The starting design is a 74-residue helical minibinder with no well-defined placement on its target, a MurR/RpiR family transcriptional regulator from Azospirillum (possibly one domain of it). All structures and outcomes here come from computation, not measurement.

Target sequence: MRNNLSAESVDRAADLLAGARRIEFYGSGNSGTVAQDIQRRFFRLGIPTVAYSDAHVYFVSALSLAPGDAVVAVSSSGGTRDMLEAVQNALSSGAAVVAITRSGSPLAQLATVSLLADVAEDFDIHSPMTSRISHLVLGDILSIAVALRKGDALRERLERHKQALSRHPREQ

Starting design: MSDDDDDFSDRFGGETRRIFRILINAAHKFAFKKLIDKDDLDGALEWLKERNPGIDPKEYREVVIEIMKLTKLL

Folding the sequences together gives this model.
């Protein structure tokens, strides 16, 4: 029952992100670090991506979005004014918004699709670190879900990238 | 959604989408993620079988294999 609802949200979020022209990842503080980590997983999927951790920057960036763009908004509380305003700007610009946040929060209610990080029983440790780990796991799941939608063409390209890097290891 | 319901549904059908949702739900469990990361296909299939006894493992085997491949690439 409850797991089916969570999987449906990831499924819908992956549809929106796989079809996006450009994905911007927003988050501040600890959520900013998470947003950057998730963006790094996405940049290899063939979609233009960027992560912004400065609220003034992502507030302004959201105003320049257009239909077909997407935002992934990461916020542990889901109630910060800066994030809600940026998401409002993104939605008004015609972008879709996927939120990674707390259930019942203003952000969860505002976003196009919400991924509720407090659903997983395996993350029963109550701390800011637990919240960050939960959001990173959702990011991994999202990137795989998007990659599956991109199909064999993407997988073959990723295999070529890995092969090229192993032949020219500049720095690891 | 789109006017075609869902592009993912068109590519994989409704039953495959149900399988995909089961795998998404499993993927955020640390125990299942560890089996995927270790490339333990038999373990992952058994883990899923125990939690989804009404579904033939053949229905999700190929998707699990693809997830294992993508996990190593991403």
């Amino acid at each position: 029952m409850r797991n089916n609802l969570s999987a449906e949200s990831v499924d819908r979020a992956a549809d929106l992100l796989a079809g996006a022209r450009r994905i911007e990842f927003y988050g501040s503080g600890n959520s900013g670090t998470v947003a950057q980590d998730i963006q790094r997983r996405f940049f290899r999927l063939g979609i233009p991506t960027v992560a912004y951790s400065d609220a003034h920057v992502y507030f302004v960036s959201a105003l320049s979005l257009a239909p077909g763009d997407a935002v992934v908004a990461v916020s542990s509380s889901g109630g910060t004014r800066d994030m809600l305003e940026a998401v409002q700007n993104a939605l008004s610009s015609g972008a879709a918004v996927v939120a990674i946040t707390r259930s019942g929060s203003p952000l969860a209610q505002l976003a196009t699709v919400s991924l509720l990080a407090d659903v997983a029983e395996d993350f029963d440790i109550h701390s800011p670190m637990t919240s960050r780990i939960s959001h990173l796991v959702l990011g991994d799941i999202l990137s795989i879900a998007v990659a599956l939608r991109k199909g064999d063409a993407l997988r073959e390209r990723l295999e070529r990238h890995k092969q090229a890097l192993s032949r020219h290891p500049r720095e690891q | 959604m789109s006017d075609d319901d869902d592009d993912f549904s068109d590519r994989f059908g409704g039953e495959t989408r149900r399988i995909f949702r089961i795998l998404i739900n499993a993927a955020h469990k640390f125990a299942f993620k560890k089996l995927i990361d270790k490339d333990d296909l038999d373990g992952a299939l058994e883990w899923l079988k125990e939690r989804n006894p009404g579904i033939d493992p053949k229905e999700y085997r190929e998707v699990v294999i693809e997830i294992m491949k993508l996990t190593k690439l991403l």

Every swap is made in the binder, and each candidate is built on and compared with the best design so far, the incumbent.

Problem: I67, in the binder's helix 4, has no known partner while the pose is unsettled. Would I67A make the binder better?

Solution: Probably not; it looks worse. The pose remains uncertain, so contacts cannot explain the loss.

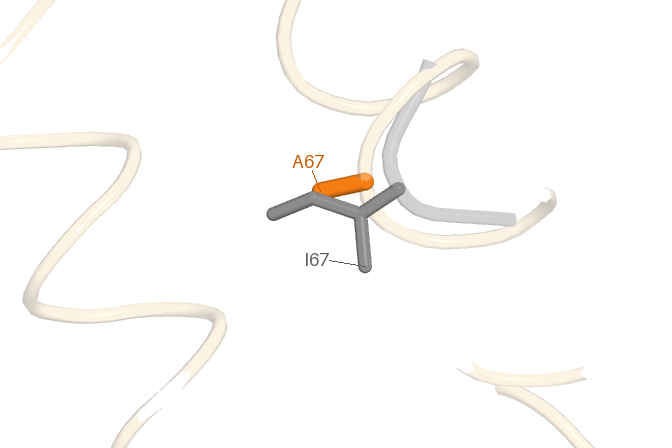
I67A, with no target residue near enough to draw; in close-ups the old side chain is gray, the new one orange and target residues blue. Dashes in these pictures mark polar contacts in a single prediction; a bond that most other predictions lack is treated as absent in the text.

Problem: A27, in the binder's helix 2, also has no assignable contacts. Statement: A27V would impair recognition of the target. True?

Solution: True, recognition is predicted to suffer. With still no reliable placement, the cause is unclear.

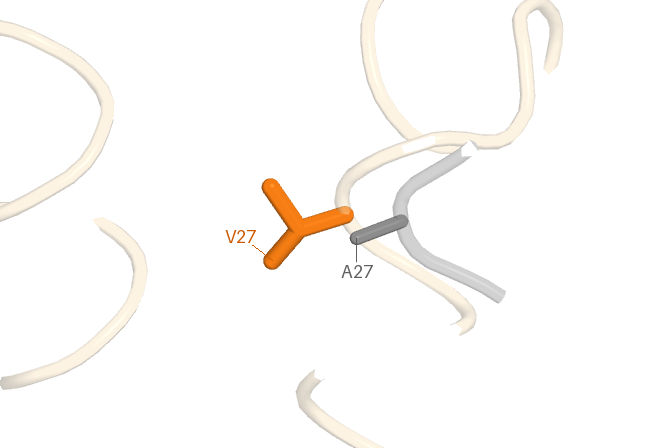
A27V, with no target residue close enough to show.

Problem: The binder's E66, in helix 4, has no defined partner either. Does the E66P variant hold on to the target more tightly?

Solution: Seemingly not; its predicted grip loosens. Proline may disturb the helix, but there is no settled pose to check. The starting design remains the incumbent.

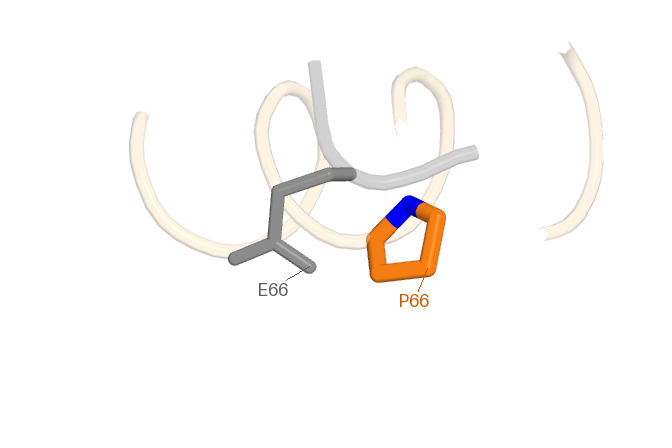
E66P, with no target residue in drawing range.

Problem: The binder's K29, in helix 2, likewise has no established contacts. Evaluate K29Y: better binder, worse binder, or equivalent?

Solution: A far better binder, by prediction, and a definite pose emerges. Y29 lies against the target's V137, D140 and I141 and hydrogen-bonds to D140. Tyrosine probably suits this mixed patch because its ring covers nonpolar side chains while its hydroxyl can pair with a carboxylate. This candidate becomes the incumbent.

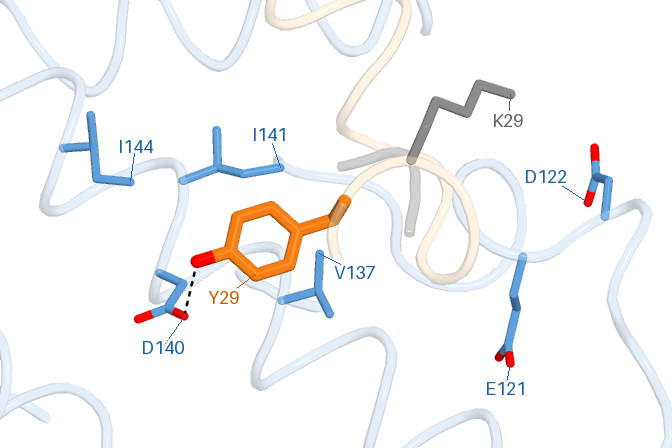
K29Y amid target residues including V137, D140 and I141.

Problem: The binder's I24, in helix 1, rests on the target's S6, A120 and L138. Does I24M undermine what the incumbent already does well?

Solution: No, it is predicted to keep pace. M24 retains the target's S6 and L138 and trades A120 for V10, apparently an even exchange. The incumbent stays.

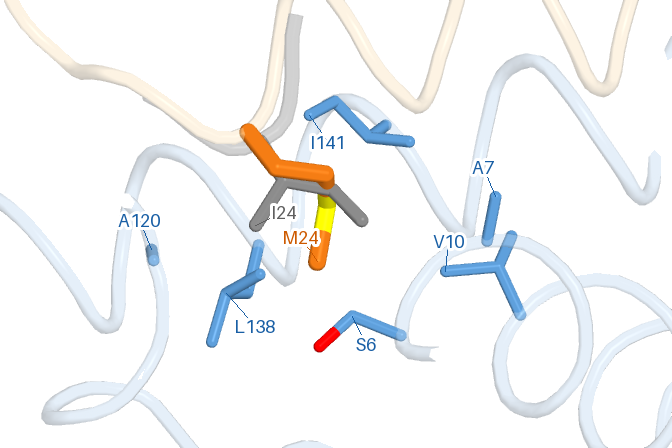
I24M with target residues including S6, V10, A120 and L138.

Problem: The binder's L73, in helix 4, touches the target's R155, L158 and E159, and its backbone hydrogen-bonds to R44. Might L73V make this a weaker binder?

Solution: Not weaker, just equivalent in the model. V73 loses the target's R155 but keeps the rest, and the binder's R17 leaves the target's A7. A backbone bond does not require leucine, which may explain the tolerance. The swap is not kept.

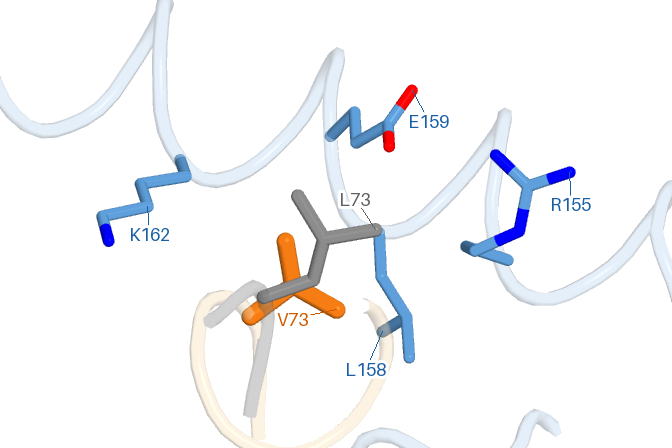
L73V beside the target's R155, L158, E159 and K162.

Problem: The binder's D10, in helix 1, makes no lasting contact with the target. Would D10E make the binder better?

Solution: Probably not; it looks unchanged. E10 finds no steady partner either. The binder's R11 loses a salt bridge to the target's D152, at no evident cost. The incumbent stands.

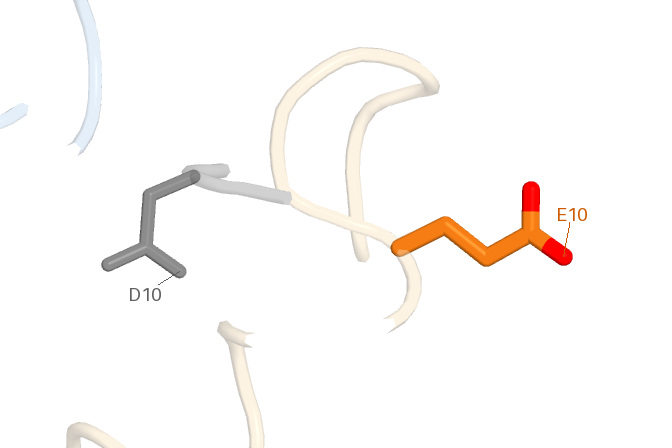
D10E, with no target residue near enough to appear.

Problem: The binder's L70, in helix 4, sits against the target's A147 and L148. Statement: L70F would impair recognition of the target. True?

Solution: Not true; recognition is expected to improve. F70 keeps both contacts and adds the target's L154, R155 and L158. The larger ring probably fills a mostly hydrophobic site that leucine only partly occupies. This is the new incumbent.

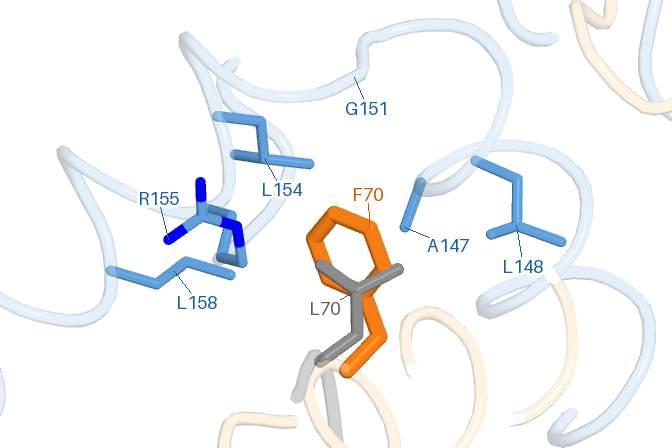
L70F among target residues including A147, L148, L154, R155 and L158.

Problem: The binder's F70 now spans the target's A147, L148, L154, R155 and L158. Does the F70R variant hold on more tightly?

Solution: Seemingly not; its modelled grip loosens. R70 still touches the target's A147 and L148, hydrogen-bonds to the backbone of A147 and G151, and forms a salt bridge with D152. But it gives up L154 and L158 and brings positive charge near R155, while the binder's L74 loses a backbone bond to the target's R44. The new polar bonds apparently cannot repay the lost nonpolar packing, so F70 stays.

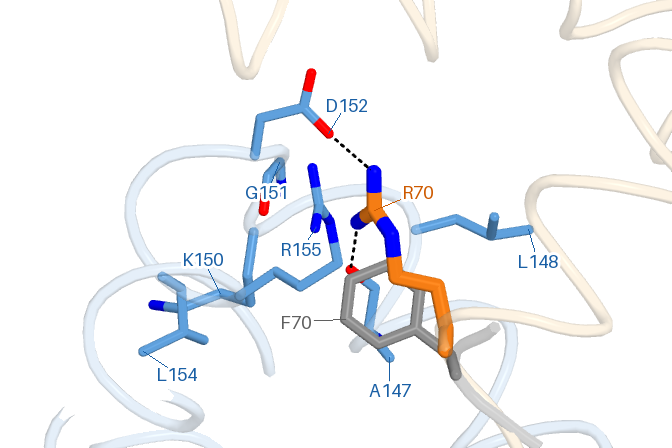
F70R with target residues including A147, G151, D152, L154 and R155.

Problem: The binder's H28, in helix 2 next to Y29, has no consistent target contact. Evaluate H28K: better binder, worse binder, or equivalent?

Solution: A far worse binder, as computed, with no dependable pose left. Direct contacts do not explain this. Perhaps histidine supports the local structure that presents Y29. H28 is retained.

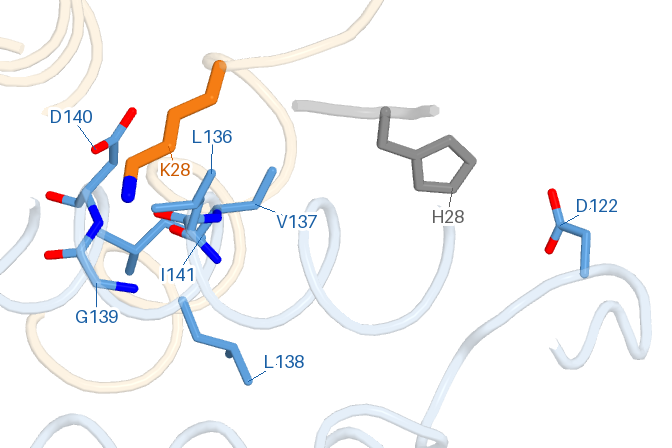
H28K laid onto the earlier pose, with target residues including D122, V137, D140 and I141.

Problem: In the binder, T16 (helix 1) grazes the target's L148, and Y29 covers V137, D140 and I141, bonding to D140. I67 rests on the target's I144 and L148, and K69 (helix 4) lies against the like-charged R155. Do T16L, Y29T, I67F and K69E together undermine what the incumbent does well?

Solution: Yes, they are predicted to undermine it severely, and the pose becomes uncertain. Losing the tyrosine is a plausible cause, since its arrival settled the pose, but no single swap can be blamed. None is kept.

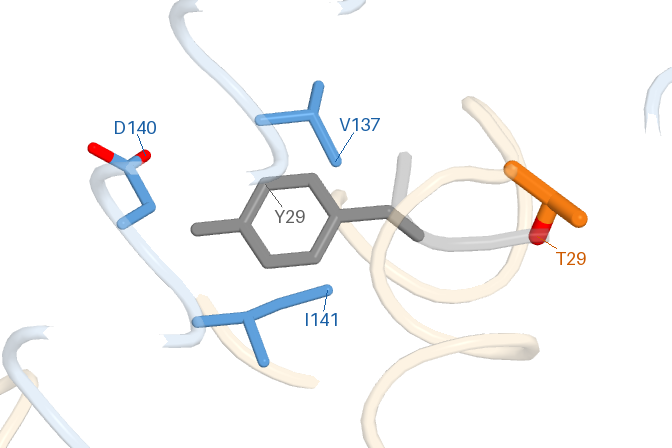
Y29T laid onto the earlier pose, beside the target's V137, D140 and I141.

Problem: The binder's G13, in helix 1, has no steady partner on the target. Could you say whether G13R makes this a weaker binder?

Solution: Not weaker; stronger, in fact, by prediction. R13 reaches the target's D11 and D15, forming salt bridges with both. These seem to outweigh the nearby positive charge of the target's R149 and a lost bridge between binder E66 and target R155. Replacing glycine may also steady the helix. This candidate takes over as incumbent.

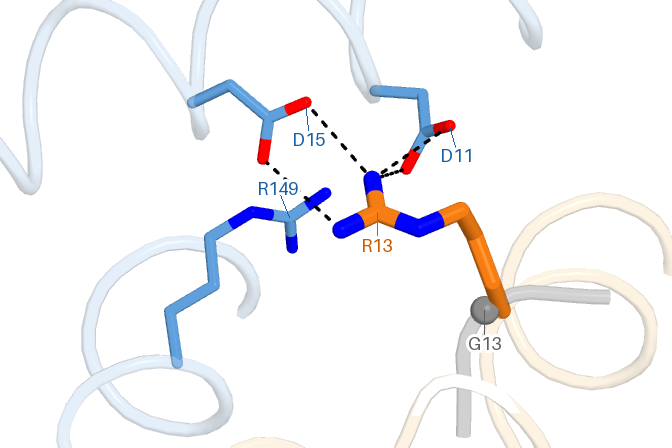
G13R with the target's D11, D15 and R149.

Problem: The binder's D6, in an early loop, only brushes the target's R149. Would D6E make the binder better?

Solution: Probably not; it looks about the same. E6 has no lasting contact, suggesting a peripheral position. Elsewhere, binder N25 gains a hydrogen bond to target D122 and binder E66 regains its bridge to target R155, without clear benefit. The incumbent stays.

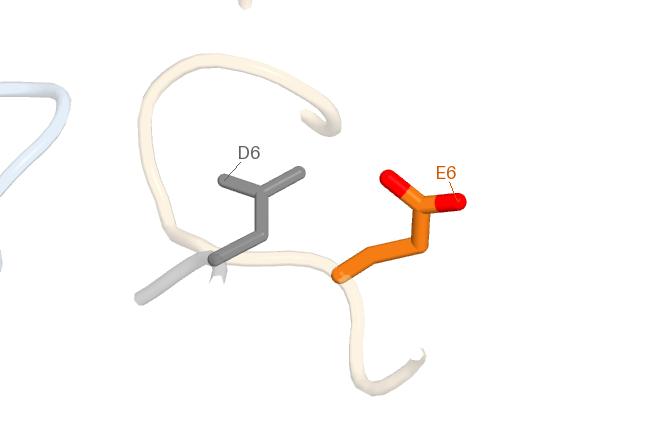
D6E, with no target residue close enough to draw.

Problem: The binder's F8, also in a loop, leans on the target's L148 and R149. Statement: F8Y would impair recognition of the target. True?

Solution: Not true; predicted recognition stays steady. Y8 only skims the target's L148, R149 and K150, so snug packing here may matter little. F8 remains.

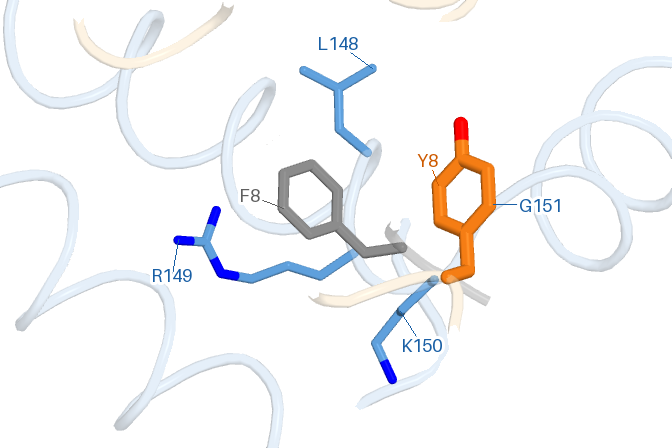
F8Y near the target's L148, R149, K150 and G151.

Problem: The binder's A26 (helix 2) makes a backbone hydrogen bond to the target's E121, and I67 touches I144. Binder L73 contacts the target's L158 and E159 and bonds to R44, while the terminal L74 meets L45, S143, I144 and L158. Does the variant with A26N, I67V, L73V and L74V hold on more tightly?

Solution: Seemingly not; its computed grip loosens. N26 bonds to the target's S134 instead, and V67 touches I144 and L148. V73 has no steady contact, and V74 meets only the target's R44. In helix 1, binder F20 gains target V10, but R21 loses target A7 and I24 loses target A120 and I141. Shortening both end leucines may cost too much packing, though L73V alone was tolerated earlier and the cause is not isolated. The incumbent stands.

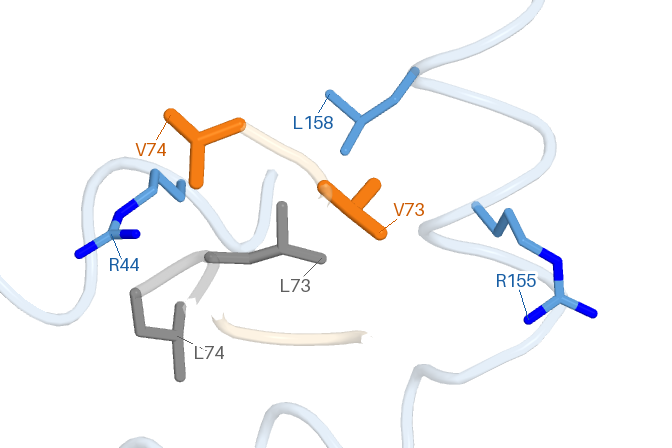
L74V and L73V with the target's R44, R155 and L158.

Problem: The binder's I24 touches the target's S6, A120, L138 and I141, and A26 bonds through its backbone to E121. In helix 4, K69 lies against the target's like-charged R155, and T71 barely reaches I144. Evaluate I24M, A26P, K69Q and T71M together: better binder, worse binder, or equivalent?

Solution: A better binder, in the model. M24 contacts the target's S6, A7, V10, L138 and I141, while P26 gives up the bond to E121 and nestles against I133, S134 and V137. Q69 hydrogen-bonds to the target's R155, and M71 settles on I144. Binder R17 gains packing on target D11, and binder F30 leaves target I133. Wider nonpolar coverage and less repulsion may both help, but no one swap earns the credit; I24M alone was neutral earlier. All four are kept.

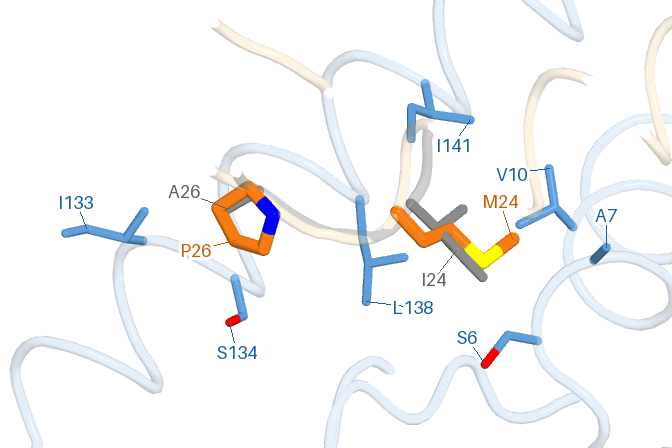
I24M and A26P with target residues including S6, V10, I133, S134 and L138.

That candidate is the best overall. It carries G13R, I24M, A26P, K29Y, K69Q, L70F and T71M, has a well-defined modelled interface, and is predicted to bind far better than the start.

Final design: MSDDDDDFSDRFRGETRRIFRILMNPAHYFAFKKLIDKDDLDGALEWLKERNPGIDPKEYREVVIEIMQFMKLL

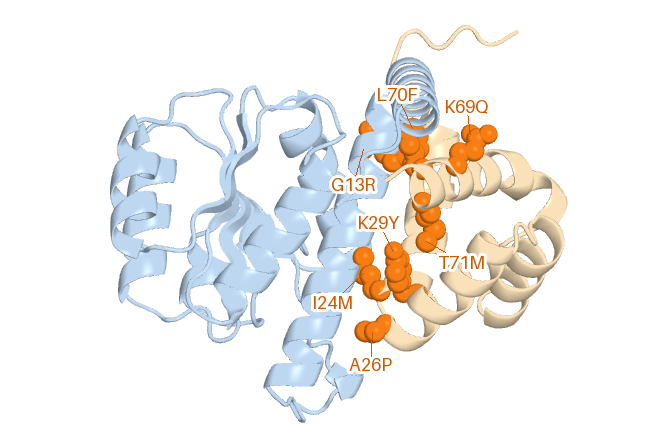
The final complex, with the target pale blue, the binder pale orange and side chains that differ from the start as orange spheres.

The predictions favor a binder that covers the target's nonpolar helical surface from I133 to L158 and pairs with charges along its edge. The clearest preferences are tyrosine at binder position 29, against the target's V137, D140 and I141; phenylalanine at 70, among the target's A147, L148, L154 and L158; and arginine at 13, facing the target's D11 and D15.

Around these, the binder's F20, M24, P26, F30, I67, M71, L73 and L74 supply nonpolar packing, and its R17 and R21 pair with the target's D11 and E8. Binder E66 and Q69 offer the target's R155 an acidic and a neutral polar partner. Support for M24, P26, Q69 and M71 applies only to the group.

The predictions argue against arginine at binder position 70, lysine at 28, and the combinations that remove Y29 or shorten both terminal leucines. They also disfavor I67A, A27V and E66P, though only in the unsettled starting design. Conservative swaps at binder positions 6, 8 and 10 offer no predicted gain.